Interviewer: The target is large ribosomal subunit protein mL67 (mhr1) from Schizosaccharomyces pombe: MLEKNKYLYIFRHIQTNQVLLSQGNVLKKTALFQLPYPLQKPVAPNGMRPAKLRKDHWVPLLKVEFPNESMFQSVFMQLLNYRKYRSVQPLTSDLLKLPIPVRRRKIMRQEVPNTIADLADILNKEKFPENSVRLQLSDKSDSEYADWPPSVQIDSEEIKLSRGFREKTTVDEAR

The starting antibody Fv, numbered sequentially along each chain, is: VH: QVQLVQSGSELKKPGASVKVSCKASGYTFRSYWMNWVRQAPGQGLEWMGWINTYSGEPTYAQGFTGRFVFSLDTSVSTAYLQISSLKAEDTAVYYCARGPYLSYFDYWGQGTLVTVSS VL: DIQLTQSPSFLSASVGDRVTITCRASQDISSYLAWYQQKPGKAPKLLIYDASTLESGVPSRFSGSGSGTEFTLTISSLQPEDFATYYCQQDYEYPTFGGGTKVEIK

Predicted starting complex, target first:
Amino acid sequence: MLEKNKYLYIFRHIQTNQVLLSQGNVLKKTALFQLPYPLQKPVAPNGMRPAKLRKDHWVPLLKVEFPNESMFQSVFMQLLNYRKYRSVQPLTSDLLKLPIPVRRRKIMRQEVPNTIADLADILNKEKFPENSVRLQLSDKSDSEYADWPPSVQIDSEEIKLSRGFREKTTVDEAR
Amino acid sequence: QVQLVQSGSELKKPGASVKVSCKASGYTFRSYWMNWVRQAPGQGLEWMGWINTYSGEPTYAQGFTGRFVFSLDTSVSTAYLQISSLKAEDTAVYYCARGPYLSYFDYWGQGTLVTVSS
Amino acid sequence: DIQLTQSPSFLSASVGDRVTITCRASQDISSYLAWYQQKPGKAPKLLIYDASTLESGVPSRFSGSGSGTEFTLTISSLQPEDFATYYCQQDYEYPTFGGGTKVEIK
Repeated sequence: MLEKNKYLYIFRHIQTNQVLLSQGNVLKKTALFQLPYPLQKPVAPNGMRPAKLRKDHWVPLLKVEFPNESMFQSVFMQLLNYRKYRSVQPLTSDLLKLPIPVRRRKIMRQEVPNTIADLADILNKEKFPENSVRLQLSDKSDSEYADWPPSVQIDSEEIKLSRGFREKTTVDEAR
Repeated sequence: QVQLVQSGSELKKPGASVKVSCKASGYTFRSYWMNWVRQAPGQGLEWMGWINTYSGEPTYAQGFTGRFVFSLDTSVSTAYLQISSLKAEDTAVYYCARGPYLSYFDYWGQGTLVTVSS
Repeated sequence: DIQLTQSPSFLSASVGDRVTITCRASQDISSYLAWYQQKPGKAPKLLIYDASTLESGVPSRFSGSGSGTEFTLTISSLQPEDFATYYCQQDYEYPTFGGGTKVEIK
């Protein structure tokens, strides 16, 4: 039987460095529900339109290919839970001393390293076969936020920001 | 092998309550959210909301925020829809449907007819 | 909410006909559209997701196309078992369904 989606796409906001997790290479408007701050206006809990999605404000951070859909779904749901858990934690006293705009910017700057560390933590706990999970980054230095298990193969080629998550053509592969 | 089996049809009077069950098998229950969809007799499909099967957090569509409650029992891989203060217009078939996070619905229960009449 | 308008609401066709059903979205939904088949007394069955991806086990005579606001479901050669009601559904935002298209024997 054909496998359904087995790709995780992670986007970064060009100004705030906030992170969105996605099942597709084009963001859905509902992805904005992942954000705790004013970029996302809560629509009434009963239904609801998310705030406007500015697709030109979100660029690739990383892409992960899993062995199958079941493994993707498990990791994706765990990542969402890590983000929810972090979003409800009490602020530290050091953060509370900061003016609100400075505090928010400091918290947002942690989203990229925190998300990468969470992904690696989940993958280190899972029992995937060696080299079965392919990771591609827009900036390969971002891999340094975590220690990766043997199951992860980090792609040598970076994601080109001007191309989004679009894969190379078959002509390039033939070479 | 993925299967969603719903509880049987219900005949109720206005003002009563009903609890519809949806038992999942053949997959990891907490990896796919559960949705509820209503279909009134002779009408189209209407999404009622979803429940995050990992956290238990429900989200309700507009029009379903009062008398409708989604819940889970993860120990038996079962989702529930409870409707209180039943009205005649609640007469419908209620489907559970599974899907990836915020996506299409790849597997559906057989439906539960709830009939509300005086 | 994103409104989906299906056309036609009804269509009569003969076995072997090429059938095309249209779904128009009130705003750009990229490729986040699914198609379902529902027979009387039965649950809906997923046919197509992501506008054009055929669900496993669905006959190849079914195809989907479109992006943005205009989408089509095509049945290349209608079979007796294809007489049913068809629904589109978007998953770009909170899910919504089209009004349905009933395909009947001519």

Designer: All structures and binding effects here are computed predictions, not laboratory measurements.

Interviewer: With H: and L: marking the binder's heavy and light chains, and target residues unprefixed, would H:W33G + H:S103T likely compromise the binder's hold?

Designer: Unlikely; the predicted hold tightens greatly. In CDR-H1, H:Trp33 rests against Met77, whereas glycine makes no lasting contact. In CDR-H3, H:Ser103 hydrogen-bonds to Gln23 and Lys28, which threonine only grazes. Nearby, H:Pro100 gains contact with Gln73. These contacts don't explain so large a gain, though removing the bulky tryptophan may let the loops settle differently. Both mutations enter the parent sequence.

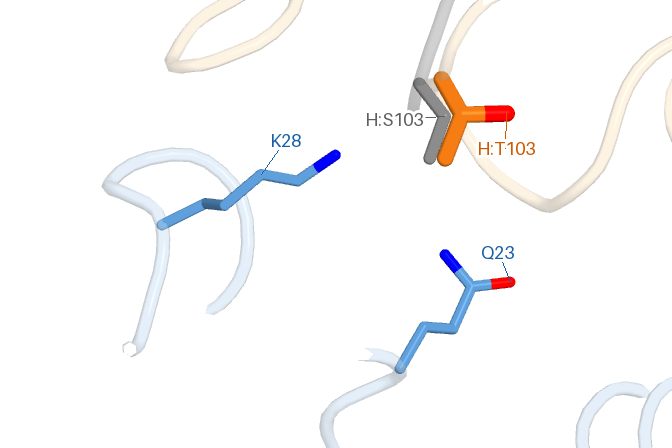
H:S103T beside Gln23 and Lys28, with the old side chain gray, the new one orange and target residues blue. Only one of the repeated predictions is pictured each time, with dashes for its possible hydrogen bonds; the discussion ignores those that don't recur across predictions.

Interviewer: Is binding better after H:T103E, or not?

Designer: Not by the prediction; it's probably worse. Where threonine only brushes the target, glutamate hydrogen-bonds to Gln23 and forms a salt bridge with Lys28. Fitting a longer, charged side chain here and stripping away its water may cost more than those bonds repay. The parent sequence stays.

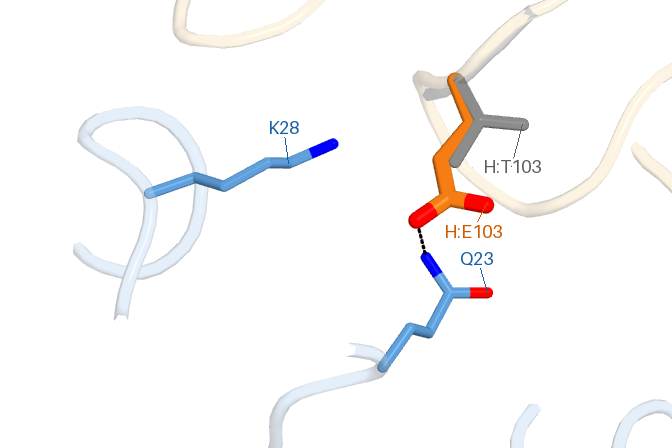
H:T103E beside the target's Gln23 and Lys28.

Interviewer: Is H:T103S + L:S30D bad news for binding?

Designer: No, it's predicted to be good news. In CDR-L1, L:Ser30 hardly reaches Val26, while aspartate packs against it and forms a salt bridge with Arg166. The restored H:Ser103 skims Gln23 and Lys28, much as threonine does. The new charge pair is a plausible cause, although this round doesn't isolate it. Both mutations carry forward.

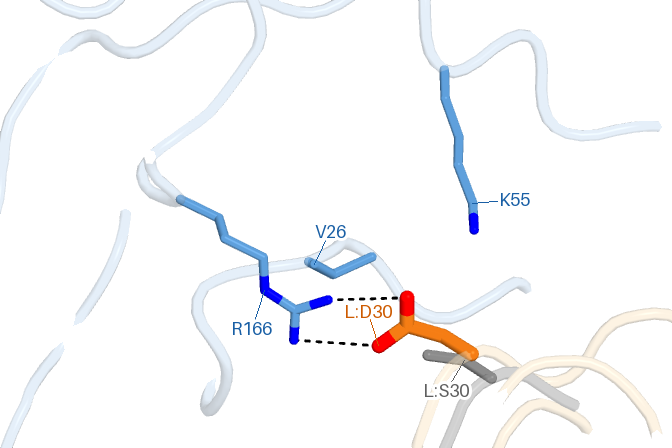
L:S30D with the target's Val26, Lys55 and Arg166.

Interviewer: What happens to binding if we go with L:T53R + L:E93D + L:Y94F?

Designer: Nothing really; predicted binding is roughly unchanged. In CDR-L3, L:Asp93 keeps glutamate's packing against Lys29 and adds salt bridges to Lys29 and Arg49. L:Phe94 keeps tyrosine's Phe33 contact and adds Thr30 and Arg49. In CDR-L2, neither L:Thr53 nor its replacement engages steadily. L:Asp30 loses its Arg166 bridge, perhaps offsetting the gains. Nothing is kept.

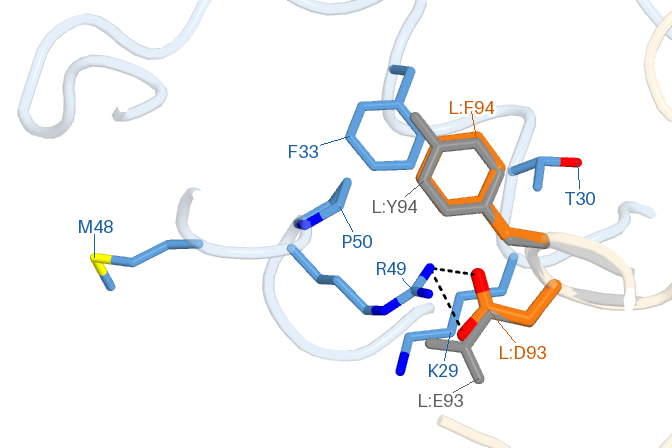
L:E93D + L:Y94F among target residues including Lys29, Thr30, Phe33 and Arg49.

Interviewer: How does H:Y104H + L:D30S affect recognition of the target?

Designer: Modelled recognition suffers. Histidine loses the faint contacts H:Tyr104 makes from CDR-H3 to Lys4 and Glu69, and L:Ser30 gives up the Arg166 bridge. H:Asp106 and L:Tyr49 also lose their grip on Lys4, and H:Tyr32 its hydrogen bond to Glu69. H:Tyr104 may brace that patch, but either mutation could be responsible. Both are dropped.

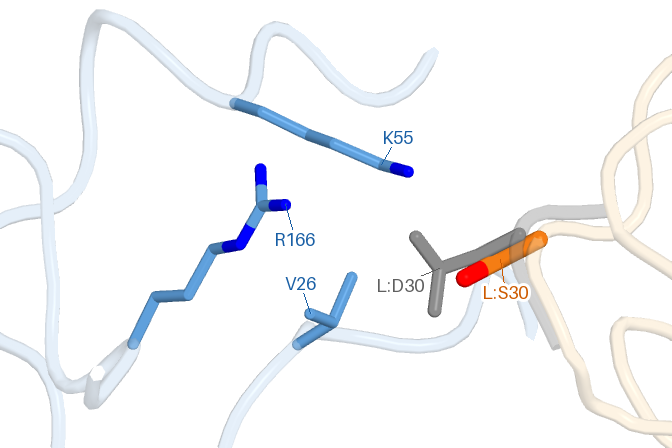
L:D30S with the target's Val26, Lys55 and Arg166.

Interviewer: With L:D30N + L:T53R, would you call the result a stronger or weaker binder?

Designer: Neither; it's expected to be comparable. Asparagine resembles aspartate without the charge, and it loses the Arg166 bridge and most of the Val26 contact. Unlike threonine, L:Arg53 reaches Leu2 and hydrogen-bonds to the Glu3 backbone, though it approaches the similarly charged Arg175. Gains and losses may cancel, and the parent sequence stands.

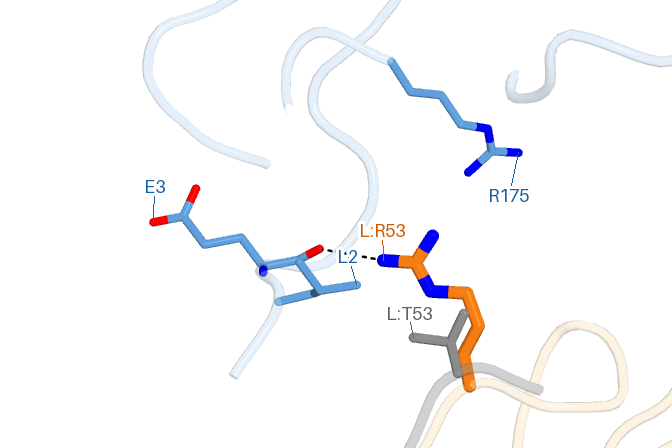
L:T53R near the target's Leu2, Glu3 and Arg175.

Interviewer: Would H:L102E + L:D30S likely compromise the hold?

Designer: Yes, the prediction has it severely compromised. In CDR-H3, H:Leu102 packs against Thr30. Glutamate hydrogen-bonds there instead, keeping the backbone bond to Lys28. The binder shifts on the target, L:Asp91 loses its own backbone bond to Lys28, and L:Ser30 lacks the Arg166 bridge. I infer that a charge substitutes poorly for leucine's nonpolar packing. Neither mutation stays.

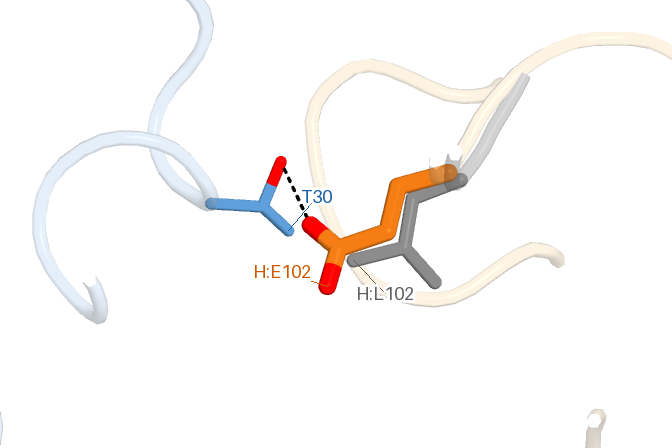
H:L102E beside the target's Thr30.

Interviewer: Is binding better after L:D30S + L:E93D, or not?

Designer: Not better; computed binding is about the same, so neither is adopted. The Arg166 bridge goes, while L:Asp93 adds a salt bridge to the existing Lys29 packing. One bridge may compensate for the other. This also hints that the heavy-chain mutations contribute to the earlier setbacks involving L:D30S.

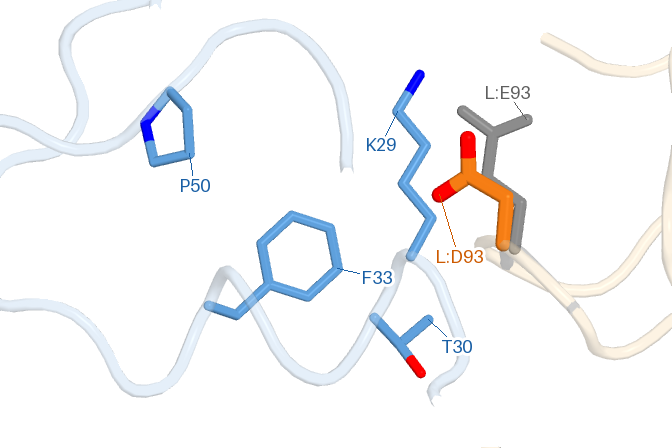
L:E93D with the target's Lys29, Thr30, Phe33 and Pro50.

Interviewer: Is L:T53R + L:E93D bad news for binding?

Designer: No, the prediction is slightly good news. L:Arg53 lies against Leu2, where threonine has no stable contact, and L:Asp93 trades packing against Lys29 for a salt bridge with it. This time the L:Asp30 bridge to Arg166 survives, which may separate this round from earlier ones containing these mutations. Both join the parent sequence.

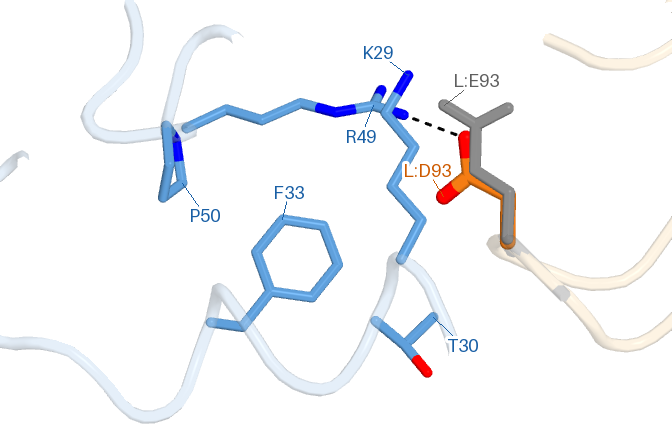
L:E93D among the target's Lys29, Thr30, Phe33, Arg49 and Pro50.

Interviewer: What happens if we go with L:D30S + L:S31T + L:D93E?

Designer: Predicted binding gets slightly weaker. L:Glu93 preserves the Lys29 bridge, and neither serine nor threonine at L:31 in CDR-L1 holds onto the target. That leaves the loss of L:Asp30's Arg166 bridge and Val26 packing as the likeliest cause. The parent sequence is unchanged.

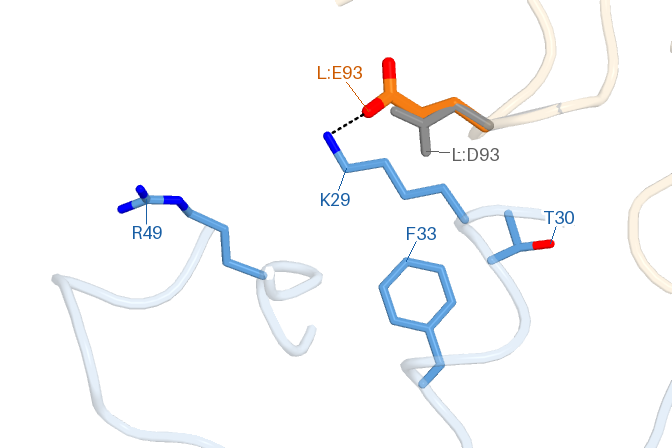
L:D93E with the target's Lys29, Thr30, Phe33 and Arg49.

Interviewer: Help me understand the effect of H:S31T + L:D30S + L:D93E on recognition.

Designer: Recognition is predicted to suffer. In CDR-H1, H:Thr31 keeps serine's Gln73 contact and adds Ser74. However, L:Ser30 loses the Arg166 bridge, and L:Glu93 touches Lys29 without pairing charges. Losing both bridges may outweigh the added packing. None carries forward.

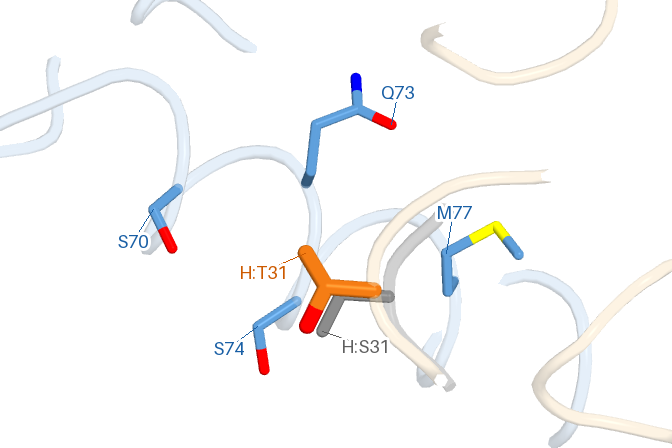
H:S31T beside the target's Ser70, Gln73, Ser74 and Met77.

Interviewer: If L:Y92A were made, would the binder be stronger or weaker?

Designer: Weaker, in the prediction. L:Tyr92 in CDR-L3 lies against Lys28, Lys29 and Lys55, with backbone hydrogen bonds to Lys29 and Thr30. Alanine retains only the Lys29 backbone bond, and neighbouring L:Asp93 loses its salt bridge. New contacts elsewhere don't make up the difference. The ring probably offers a broad surface for the lysines' nonpolar stems. Tyrosine stays.

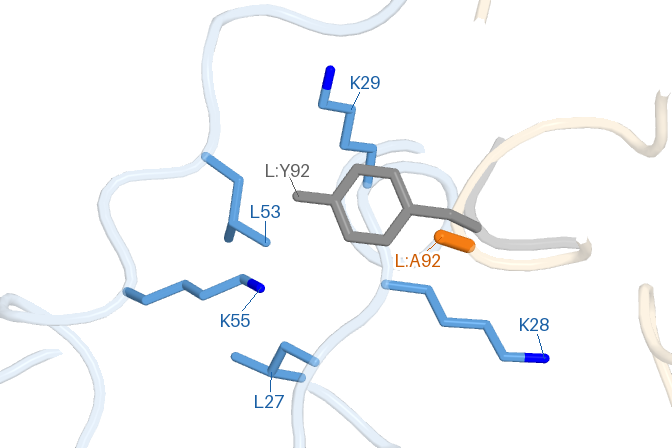
L:Y92A among the target's Leu27, Lys28, Lys29, Leu53 and Lys55.

Interviewer: Would H:E57D + L:D30S + L:Y94F likely compromise the hold?

Designer: Unlikely; the modelled hold stays about the same. In CDR-H2, H:Glu57 only grazes Lys84, whereas aspartate forms a salt bridge with it. L:Phe94 again adds Thr30 and Arg49 to the Phe33 contact. These gains may balance the lost Arg166 bridge. The parent sequence remains.

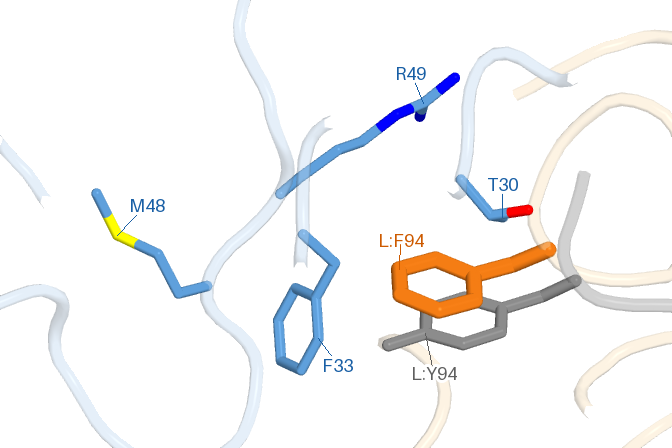
L:Y94F with the target's Thr30, Phe33, Met48 and Arg49.

Interviewer: Is binding better after H:R30K + L:D30S + L:D93E, or not?

Designer: Not; it's predicted to be slightly worse. Arginine and lysine at H:30 in CDR-H1 both merely skim Met77, and L:Glu93 keeps the Lys29 bridge. L:Ser30 loses the Arg166 bridge, packing around Val26 thins, and H:Tyr32 loses its Glu69 hydrogen bond. Those losses may outweigh new contacts from H:Asn52 to Met77 and Asn81. These mutations are left out.

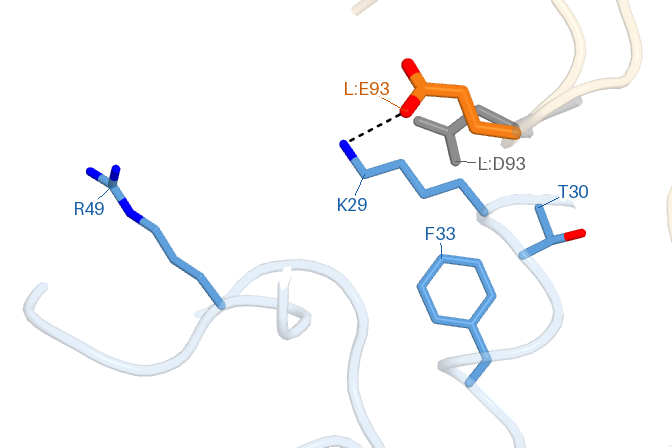
L:D93E beside the target's Lys29, Thr30, Phe33 and Arg49.

Interviewer: Which design comes out best overall?

Designer: The one carrying H:W33G + L:S30D + L:T53R + L:E93D, predicted to bind far better than the start, with a confidently modelled interface: VH: QVQLVQSGSELKKPGASVKVSCKASGYTFRSYGMNWVRQAPGQGLEWMGWINTYSGEPTYAQGFTGRFVFSLDTSVSTAYLQISSLKAEDTAVYYCARGPYLSYFDYWGQGTLVTVSS VL: DIQLTQSPSFLSASVGDRVTITCRASQDIDSYLAWYQQKPGKAPKLLIYDASRLESGVPSRFSGSGSGTEFTLTISSLQPEDFATYYCQQDYDYPTFGGGTKVEIK

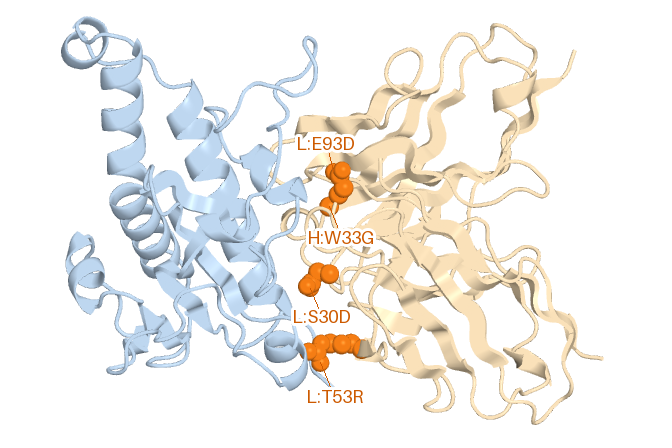
The final complex, with the target pale blue, the binder pale orange and side chains that differ from the start as orange spheres.

Interviewer: What does this target want from a binder?

Designer: The predictions favor acidic side chains facing its basic ones: L:Asp30 at Arg166, L:Asp93 at Lys29 and, though never varied, L:Asp91 at Lys28 and L:Glu55 and H:Asp106 at Lys4.

They also favor aromatic and nonpolar packing, with L:Tyr92 against the lysines, H:Leu102 against Thr30, and tyrosine or phenylalanine at L:94 against Phe33. H:Tyr32, H:Tyr54 and H:Tyr101, also never varied, cover the helical stretch from Glu69 to Asn81. Glycine at H:33 accompanies the largest gain and arginine at L:53 a slight one, though neither is tested alone.

The predictions argue against glutamate at H:102 and probably H:103, against trimming L:Tyr92 to alanine, and tentatively against histidine at H:104. They also caution against giving up the Arg166 bridge, since no round that loses it improves on its parent sequence.